# Side-chain swaps in a minibinder against UPF0303 protein PATL70BA_2547

A phenylalanine in a loop near the C terminus of UPF0303 protein PATL70BA_2547 was the landmark of the site addressed by this 71-residue minibinder. All structures and binding effects described here were inferred by computation, and none was measured.

Target sequence: MTMKEKMTNLLNQEVVLQFDTFSNKMALEIGLLLVEEAEKENKPVTIDITRHNHQLFHVAMEGTSADNDTWVRRKSNVVNRFSHSSMYMSLKLEVKGGTMEEAYFLNSADFAAHGGSFPIRIKDTGVIGTITVSGLPSEQDHQMVVHVLSQYLKVGFDPITKVDI

Starting binder: MTRAERDEELRAEFERRFTALVDETARRNARAAGIDPDDGDGLPPPTNAQASELLEEYRKLNAEYLAKRAQ

A model of the two together, with the target as the first chain:
């Protein structure tokens, strides 16, 4: 699969995995599904769901640390800045070349283009927040979020190709 | 052909049809921006309005997919 095809698939995920509405209860339900998925896989992560400046769900599973909180912030800042998943922006930066500082004039201490943060996008409104997982390799953090969202939103045919390298 | 094989072929058909719609939208955006869509740098993403329209197209395709899968 070419880089262009991978980036297209990531944008397809963002189209399909939009919400009609997003409530605090939905954030709790999705957060608990992420915990369940992480436990099933024996993959400890930090999970954060934040709507703009309102943190709706946050858990630090056993085996995580304050470093995971830093990664959550840096990855979600990318989503909030660019309105696309941090996995998509990781591939876009790879194509563009350079660091976050060189390509976008952003401090890499505050912005990390690595998979695991996904936009909460409301149909006809746009991005209102982020769902973020930290604790796994870039592609696996991303895939955990996308997998749970596909399950939650009951995607029938799945145009979501694993961004698997 | 098994049921599982039929279901996967059907899923792949509908995935391809939807991906073509997203690609067509990205190509329109590239042309509007004066960007060659066949250059190697990736295509511009859809706007929020385009993403909403594509979601409606996905929902139509998904309904068709589910109806065929149930046959």
């Amino acid at each position: 699969m070419t880089m262009k095809e991978k980036m297209t698939n990531l944008l397809n995920q963002e189209v399909v995995l939009q919400f009609d509405t997003f409530s605090n209860k939905m954030a709790l339900e999705i957060g608990l599904l992420l915990v369940e998925e992480a436990e099933k896989e024996n993959k400890p992560v930090t999970i954060d769901i934040t709507r703009h400046n309102h943190q709706l769900f946050h858990v630090a599973m056993e085996g995580t640390s304050a470093d995971n909180d830093t990664w959550v912030r840096r990855k979600s800042n990318v989503v909030n800045r660019f309105s696309h998943s941090s996995m998509y922006m990781s591939l876009k930066l790879e194509v563009k070349g350079g660091t976050m500082e060189e390509a976008y004039f952003l401090n890499s201490a505050d912005f990390a283009a690595h998979g695991g943060s996904f936009p909460i996008r409301i149909k006809d409104t746009g991005v209102i927040g982020t769902i973020t997982v930290s604790g796994l390799p870039s592609e696996q953090d991303h895939q955990m979020v996308v997998h749970v969202l596909s399950q939650y939103l009951k995607v029938g045919f799945d145009p979501i190709t694993k961004v698997d390298i | 052909m098994t049921r599982a094989e039929r279901d996967e072929e059907l899923r792949a058909e509908f995935e391809r049809r939807f991906t073509a719609l997203v690609d067509e939208t990205a190509r329109r955006n590239a042309r509007a921006a004066g960007i060659d869509p066949d250059d190697g740098d990736g295509l511009p993403p859809p706007t929020n309005a385009q993403a909403s329209e594509l979601l409606e197209e996905y929902r139509k395709l998904n309904a068709e997919y589910l109806a065929k899968r149930a046959q």

Both binder helices initially met that phenylalanine, target F157, and lay against the target helix bearing N12, V15 and V16. The binder's connecting loop passed target K4, and its second helix reached target D20 and K123. Each step applied one or two swaps to the baseline, meaning the best binder so far.

## 1. F to L at position 18

With F to L at position 18, the binder was predicted to underperform the baseline. From the first helix, the phenylalanine had contacted target N12, V15, V16, F157 and P159, whereas leucine reached only N12. The smaller side chain apparently could not bridge the target's helix and loop.

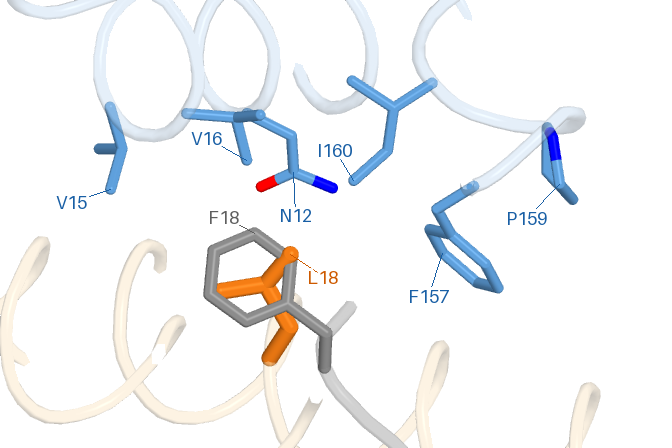
F to L at position 18, with the old side chain gray, the new one orange, and target residues including N12, V15, V16 and F157 blue. In every panel, a dashed line is a polar contact in that particular model; only those that persist from model to model count as bonds in the text.

## 2. L to V at position 55

When introduced into the second helix, L to V at position 55 severely impaired predicted binding. Leucine had rested against target V16, Q18 and K123, and the variant could not be placed reliably. Valine is shorter and less suited to helices, and either property may have contributed.

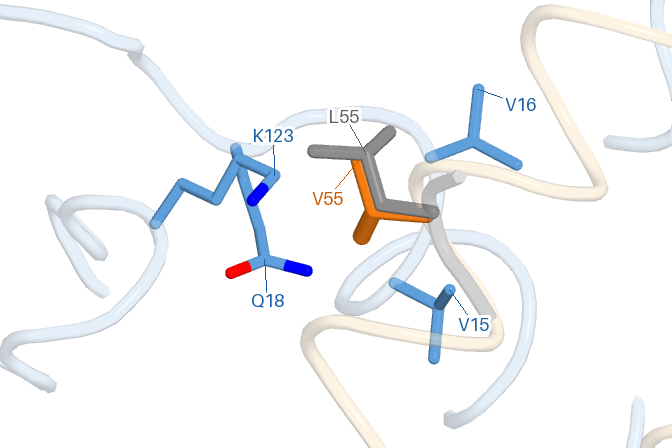
L to V at position 55, superimposed on the earlier pose beside target V15, V16, Q18 and K123.

## 3. R to E at position 59 and L to V at position 66

The variant combining R to E at position 59 with L to V at position 66 behaved as a weaker binder in the model. The arginine's salt bridge to target D20 disappeared, and glutamate only grazed target K123. Binder E56 also lost its bridge to that lysine. Position 66 made no consistent contact in either form, so the charge reversal was the likelier cause, although it was not tested alone.

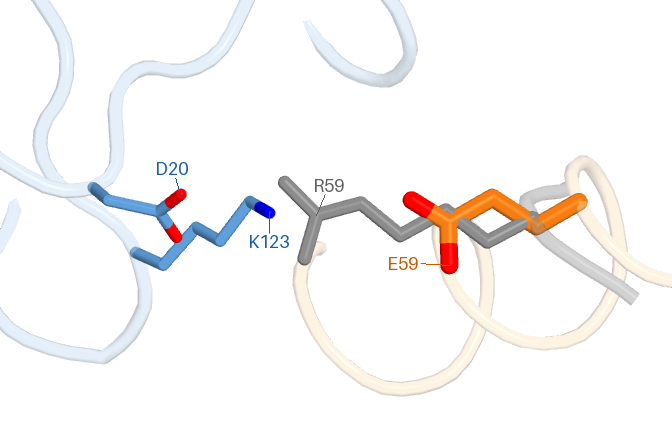
R to E at position 59, with target D20 and K123.

## 4. D to R at position 38

With D to R at position 38, the binder fell below the baseline in the predictions. This loop aspartate had only brushed target K4, and the variant had no dependable placement. A positive charge near the lysine may have been unfavorable, but no modelled contact established this.

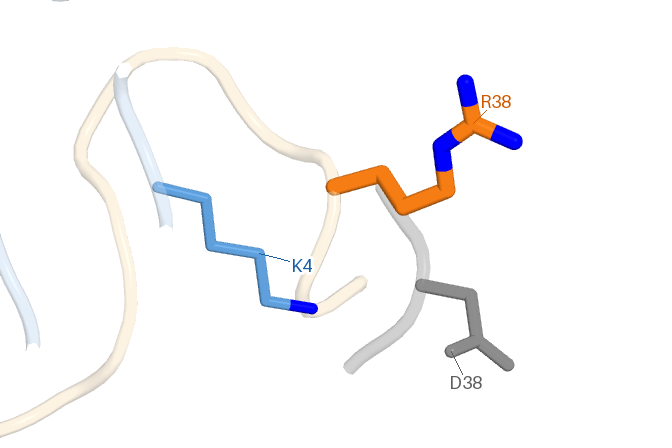
D to R at position 38, superimposed on the earlier pose near target K4.

## 5. F to V at position 18

Introducing F to V at position 18 greatly weakened computed binding. The ring had spanned the surface from target N12 to F157 and P159, and with valine no convincing binding mode emerged. Together with the milder loss for leucine, this suggested that the position needed a large hydrophobic side chain.

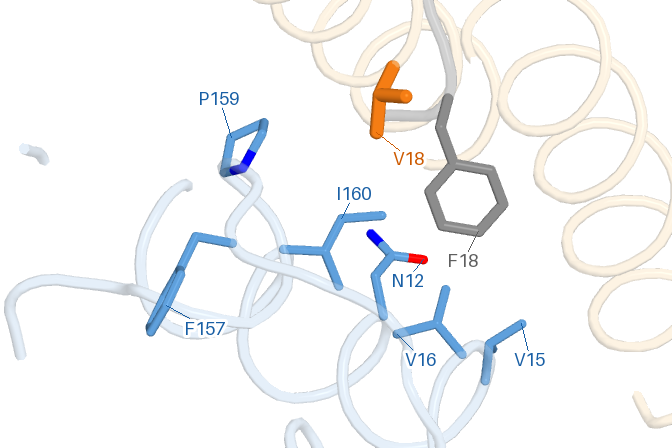
F to V at position 18, with target N12, V15, V16, F157 and P159.

## 6. E to D at position 56

The variant with E to D at position 56 was predicted to be an improved binder and became the baseline. Aspartate gave up glutamate's packing against target K123 but kept the salt bridge. Nearby, binder S52 traded a hydrogen bond to the backbone of target D124 for one to K123. The shorter acid may have held the lysine where both binder residues could reach it.

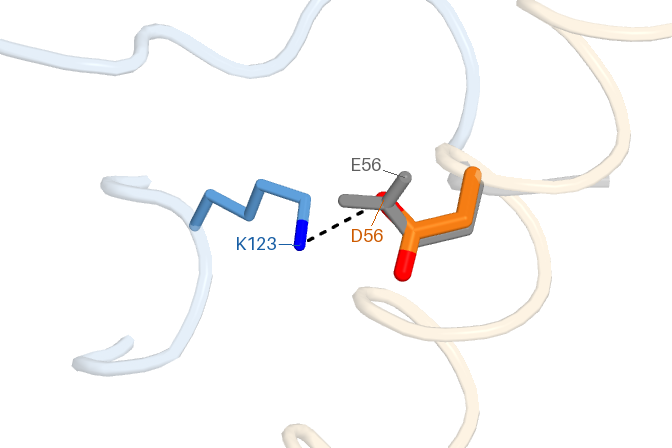
E to D at position 56, with target K123.

## 7. R to K at position 59

With R to K at position 59, the binder was computed to fall far short of the baseline. Lysine made no lasting target contact, forfeiting the salt bridge to D20, and binder Y65 lost contact with target F157. Both replacements tried here broke that bridge, which probably needed arginine's reach and forked tip. The contacts did not explain why lysine fared worse than the glutamate variant.

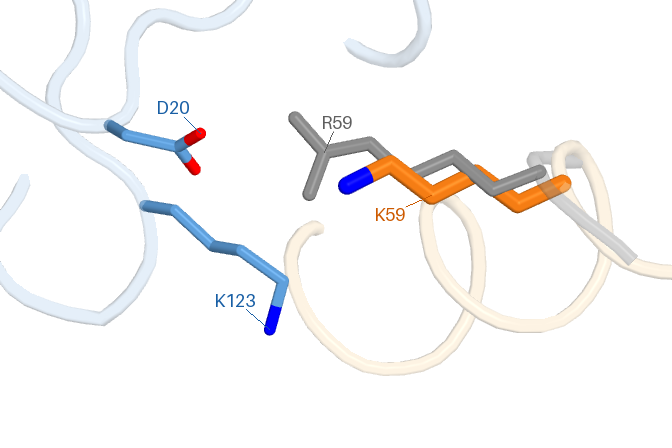
R to K at position 59, with target D20 and K123.

## 8. A to L at position 26

When introduced into the first helix, A to L at position 26 improved predicted binding and was carried forward. Alanine had made no regular contact, whereas leucine reached target T8 and L11. Covering more of the target helix plausibly outweighed a lost hydrogen bond between binder T19 and target N12.

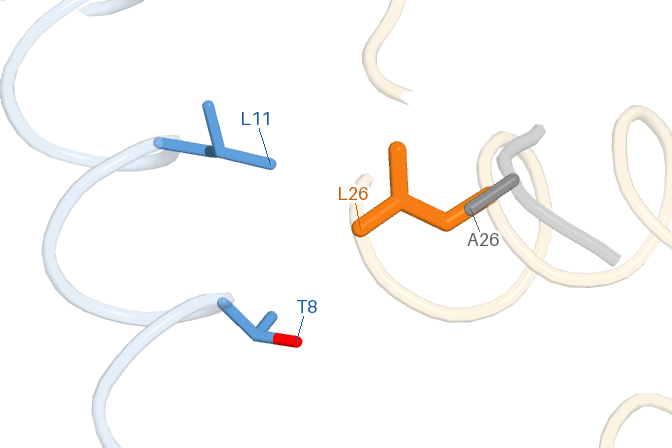
A to L at position 26, with target T8 and L11.

## 9. F to A at position 14

The variant with F to A at position 14 behaved as a stronger binder in the model and became the baseline. Alanine still touched target F157, as the ring had. Contacts seen in the starting design also returned: binder F18 met target F157 and P159, and binder Y58 hydrogen-bonded to the F157 backbone. Removing a bulky neighbor may have eased crowding around this target loop.

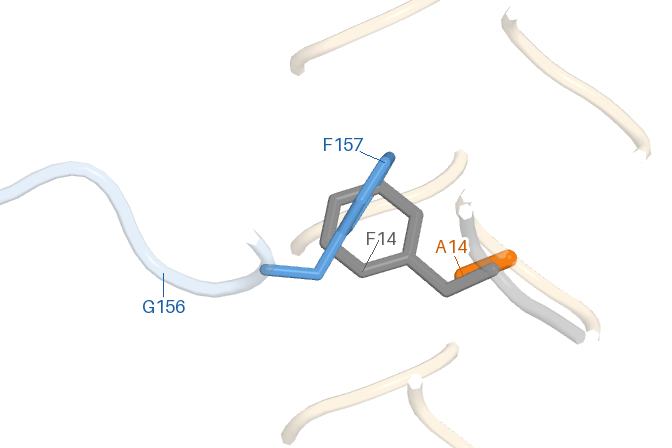
F to A at position 14, with target G156 and F157.

## 10. E to Y at position 15 and G to D at position 40

With E to Y at position 15 and G to D at position 40, the binder was predicted to outperform the baseline, and both swaps were kept. Tyrosine preserved glutamate's contacts with target F157 and P159, reached V163, and hydrogen-bonded to N9 and N12. Binder position 40, previously just skimming target K4, formed a backbone-to-backbone hydrogen bond with it. Some packing was lost elsewhere, including that of binder L26 against target T8. Neither swap could be credited alone.

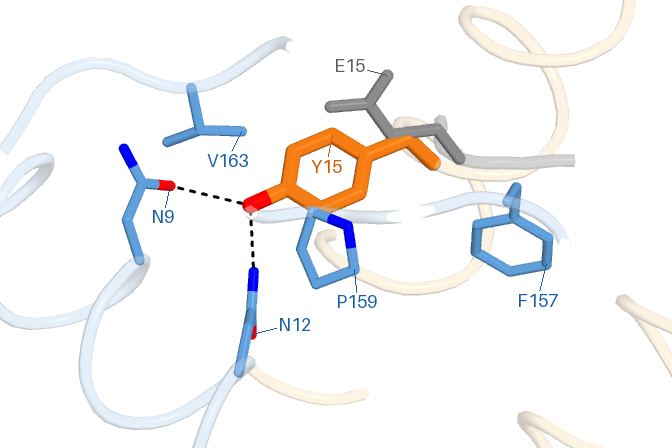
E to Y at position 15, with target N9, N12, F157, P159 and V163.

## 11. Y to H at position 65

Introducing Y to H at position 65 had little effect on predicted binding, and tyrosine stayed. Histidine retained the contact with target F157 but not with G156, suggesting that a smaller ring sufficed at this end of the second helix.

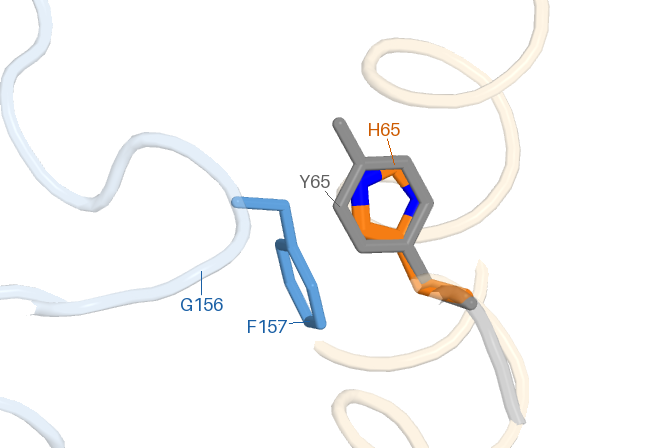
Y to H at position 65, with target G156 and F157.

## 12. Y to N at position 15

The variant with Y to N at position 15 was modelled as roughly equivalent to the baseline and was not adopted. Asparagine still lay against target F157 and P159, but lost the V163 contact and the hydrogen bonds to N9 and N12. Backbone bonds from binder D39 and D40 to target K4 also vanished. These contacts, gained in step 10, thus appeared dispensable, leaving that improvement without a clear explanation.

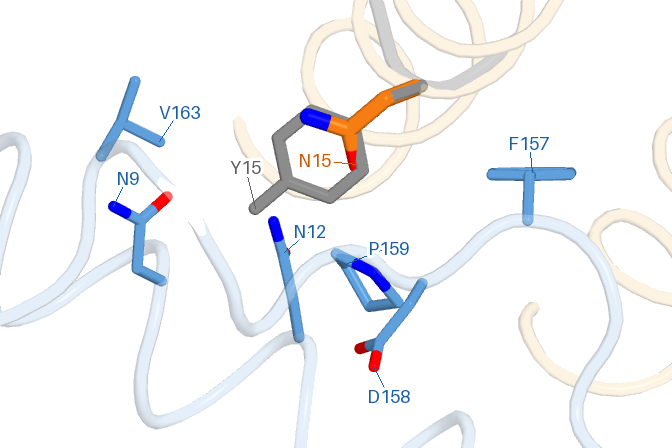
Y to N at position 15, with target N9, N12, F157, P159 and V163.

## 13. D to M at position 41 and Y to M at position 58

With D to M at position 41 and Y to M at position 58, the binder was predicted to trail the baseline by a wide margin. Position 41 touched target V95 either way. Binder M58 kept tyrosine's packing against target V16 and F157 but lost its hydrogen bonds to the G156 and F157 backbone. The missing hydroxyl was a plausible cause, although the swaps were not separated and the binder loop also lost two bonds to target K4.

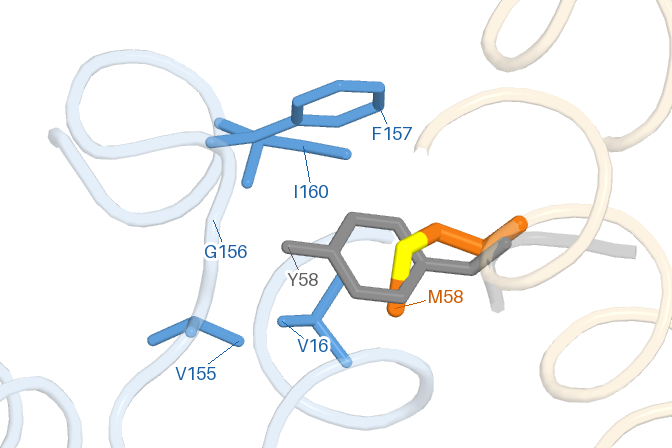
Y to M at position 58, with target V16, G156 and F157.

## 14. P to Y at position 37

When introduced into the loop, P to Y at position 37 left computed binding about the same, so proline remained. Tyrosine kept the backbone hydrogen bond to target K4 and added packing against it. Binder D39 and D40 lost their bonds to that lysine, perhaps offsetting the gain.

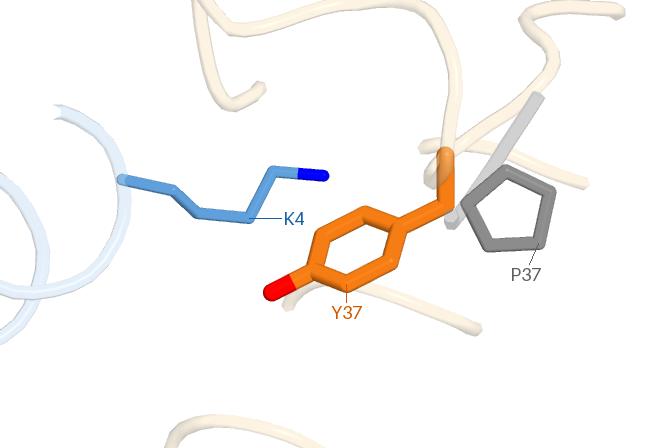
P to Y at position 37, with target K4.

## 15. D to H at position 41

The variant with D to H at position 41 behaved much like the baseline in the model and was set aside. Both side chains leaned on target V95, although binder D39 lost its bond to target K4. A negative charge seemed unnecessary here.

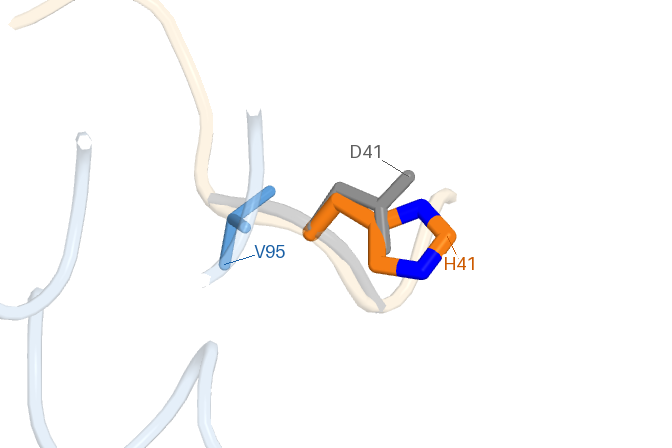
D to H at position 41, with target V95.

## 16. L to V at position 43

With L to V at position 43, the binder was predicted to perform like the baseline, which was retained. Leucine had lain against target K4, while valine only grazed target K92. Binder D39 and D40 released K4, and D40 met target V95 instead, suggesting that the loop could rearrange at little cost.

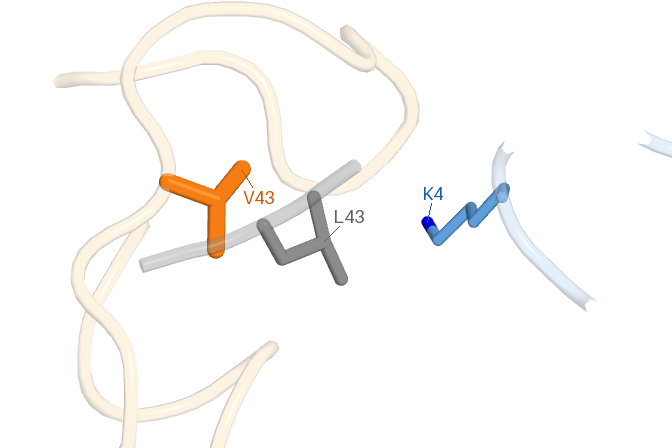
L to V at position 43, with target K4.

## The resulting design and the target's preferences

Best design overall: MTRAERDEELRAEAYRRFTALVDETLRRNARAAGIDPDDDDGLPPPTNAQASELLDEYRKLNAEYLAKRAQ

This binder carried A14, Y15, L26, D40 and D56. Its interface was modelled with confidence, and it was predicted to bind far better than the start.

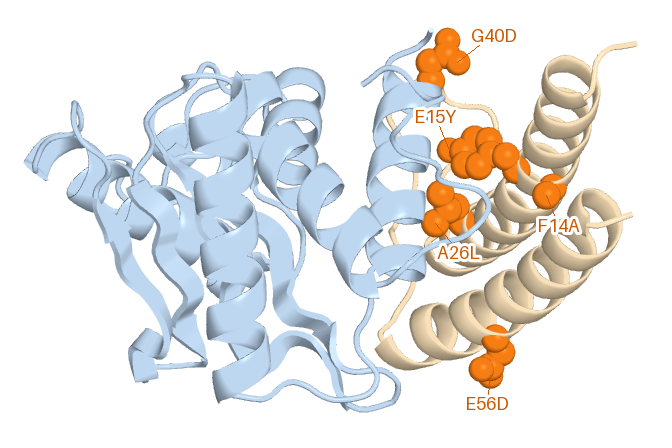
The whole final complex, with the target pale blue, the binder pale orange, and side chains differing from the start as orange spheres.

The predictions favored an interface carried by a large aromatic ring at binder position 18, bridging target V15, V16 and F157, along with leucine at 55 and arginine at 59 facing target D20. Tyrosine at 58, bonded to the target loop's backbone, probably belonged to this core too. Around it, they favored a small residue at binder position 14, leucine at 26 against target L11, and a short acid at 56 beside target K123.

Binder positions 15, 37, 41, 43 and 65 each tolerated an alternative. The predictions argued against smaller aliphatic residues at 18 or 55, lysine at 59 and arginine at 38, and, less certainly because they came in paired swaps, against glutamate at 59 and methionine at 58.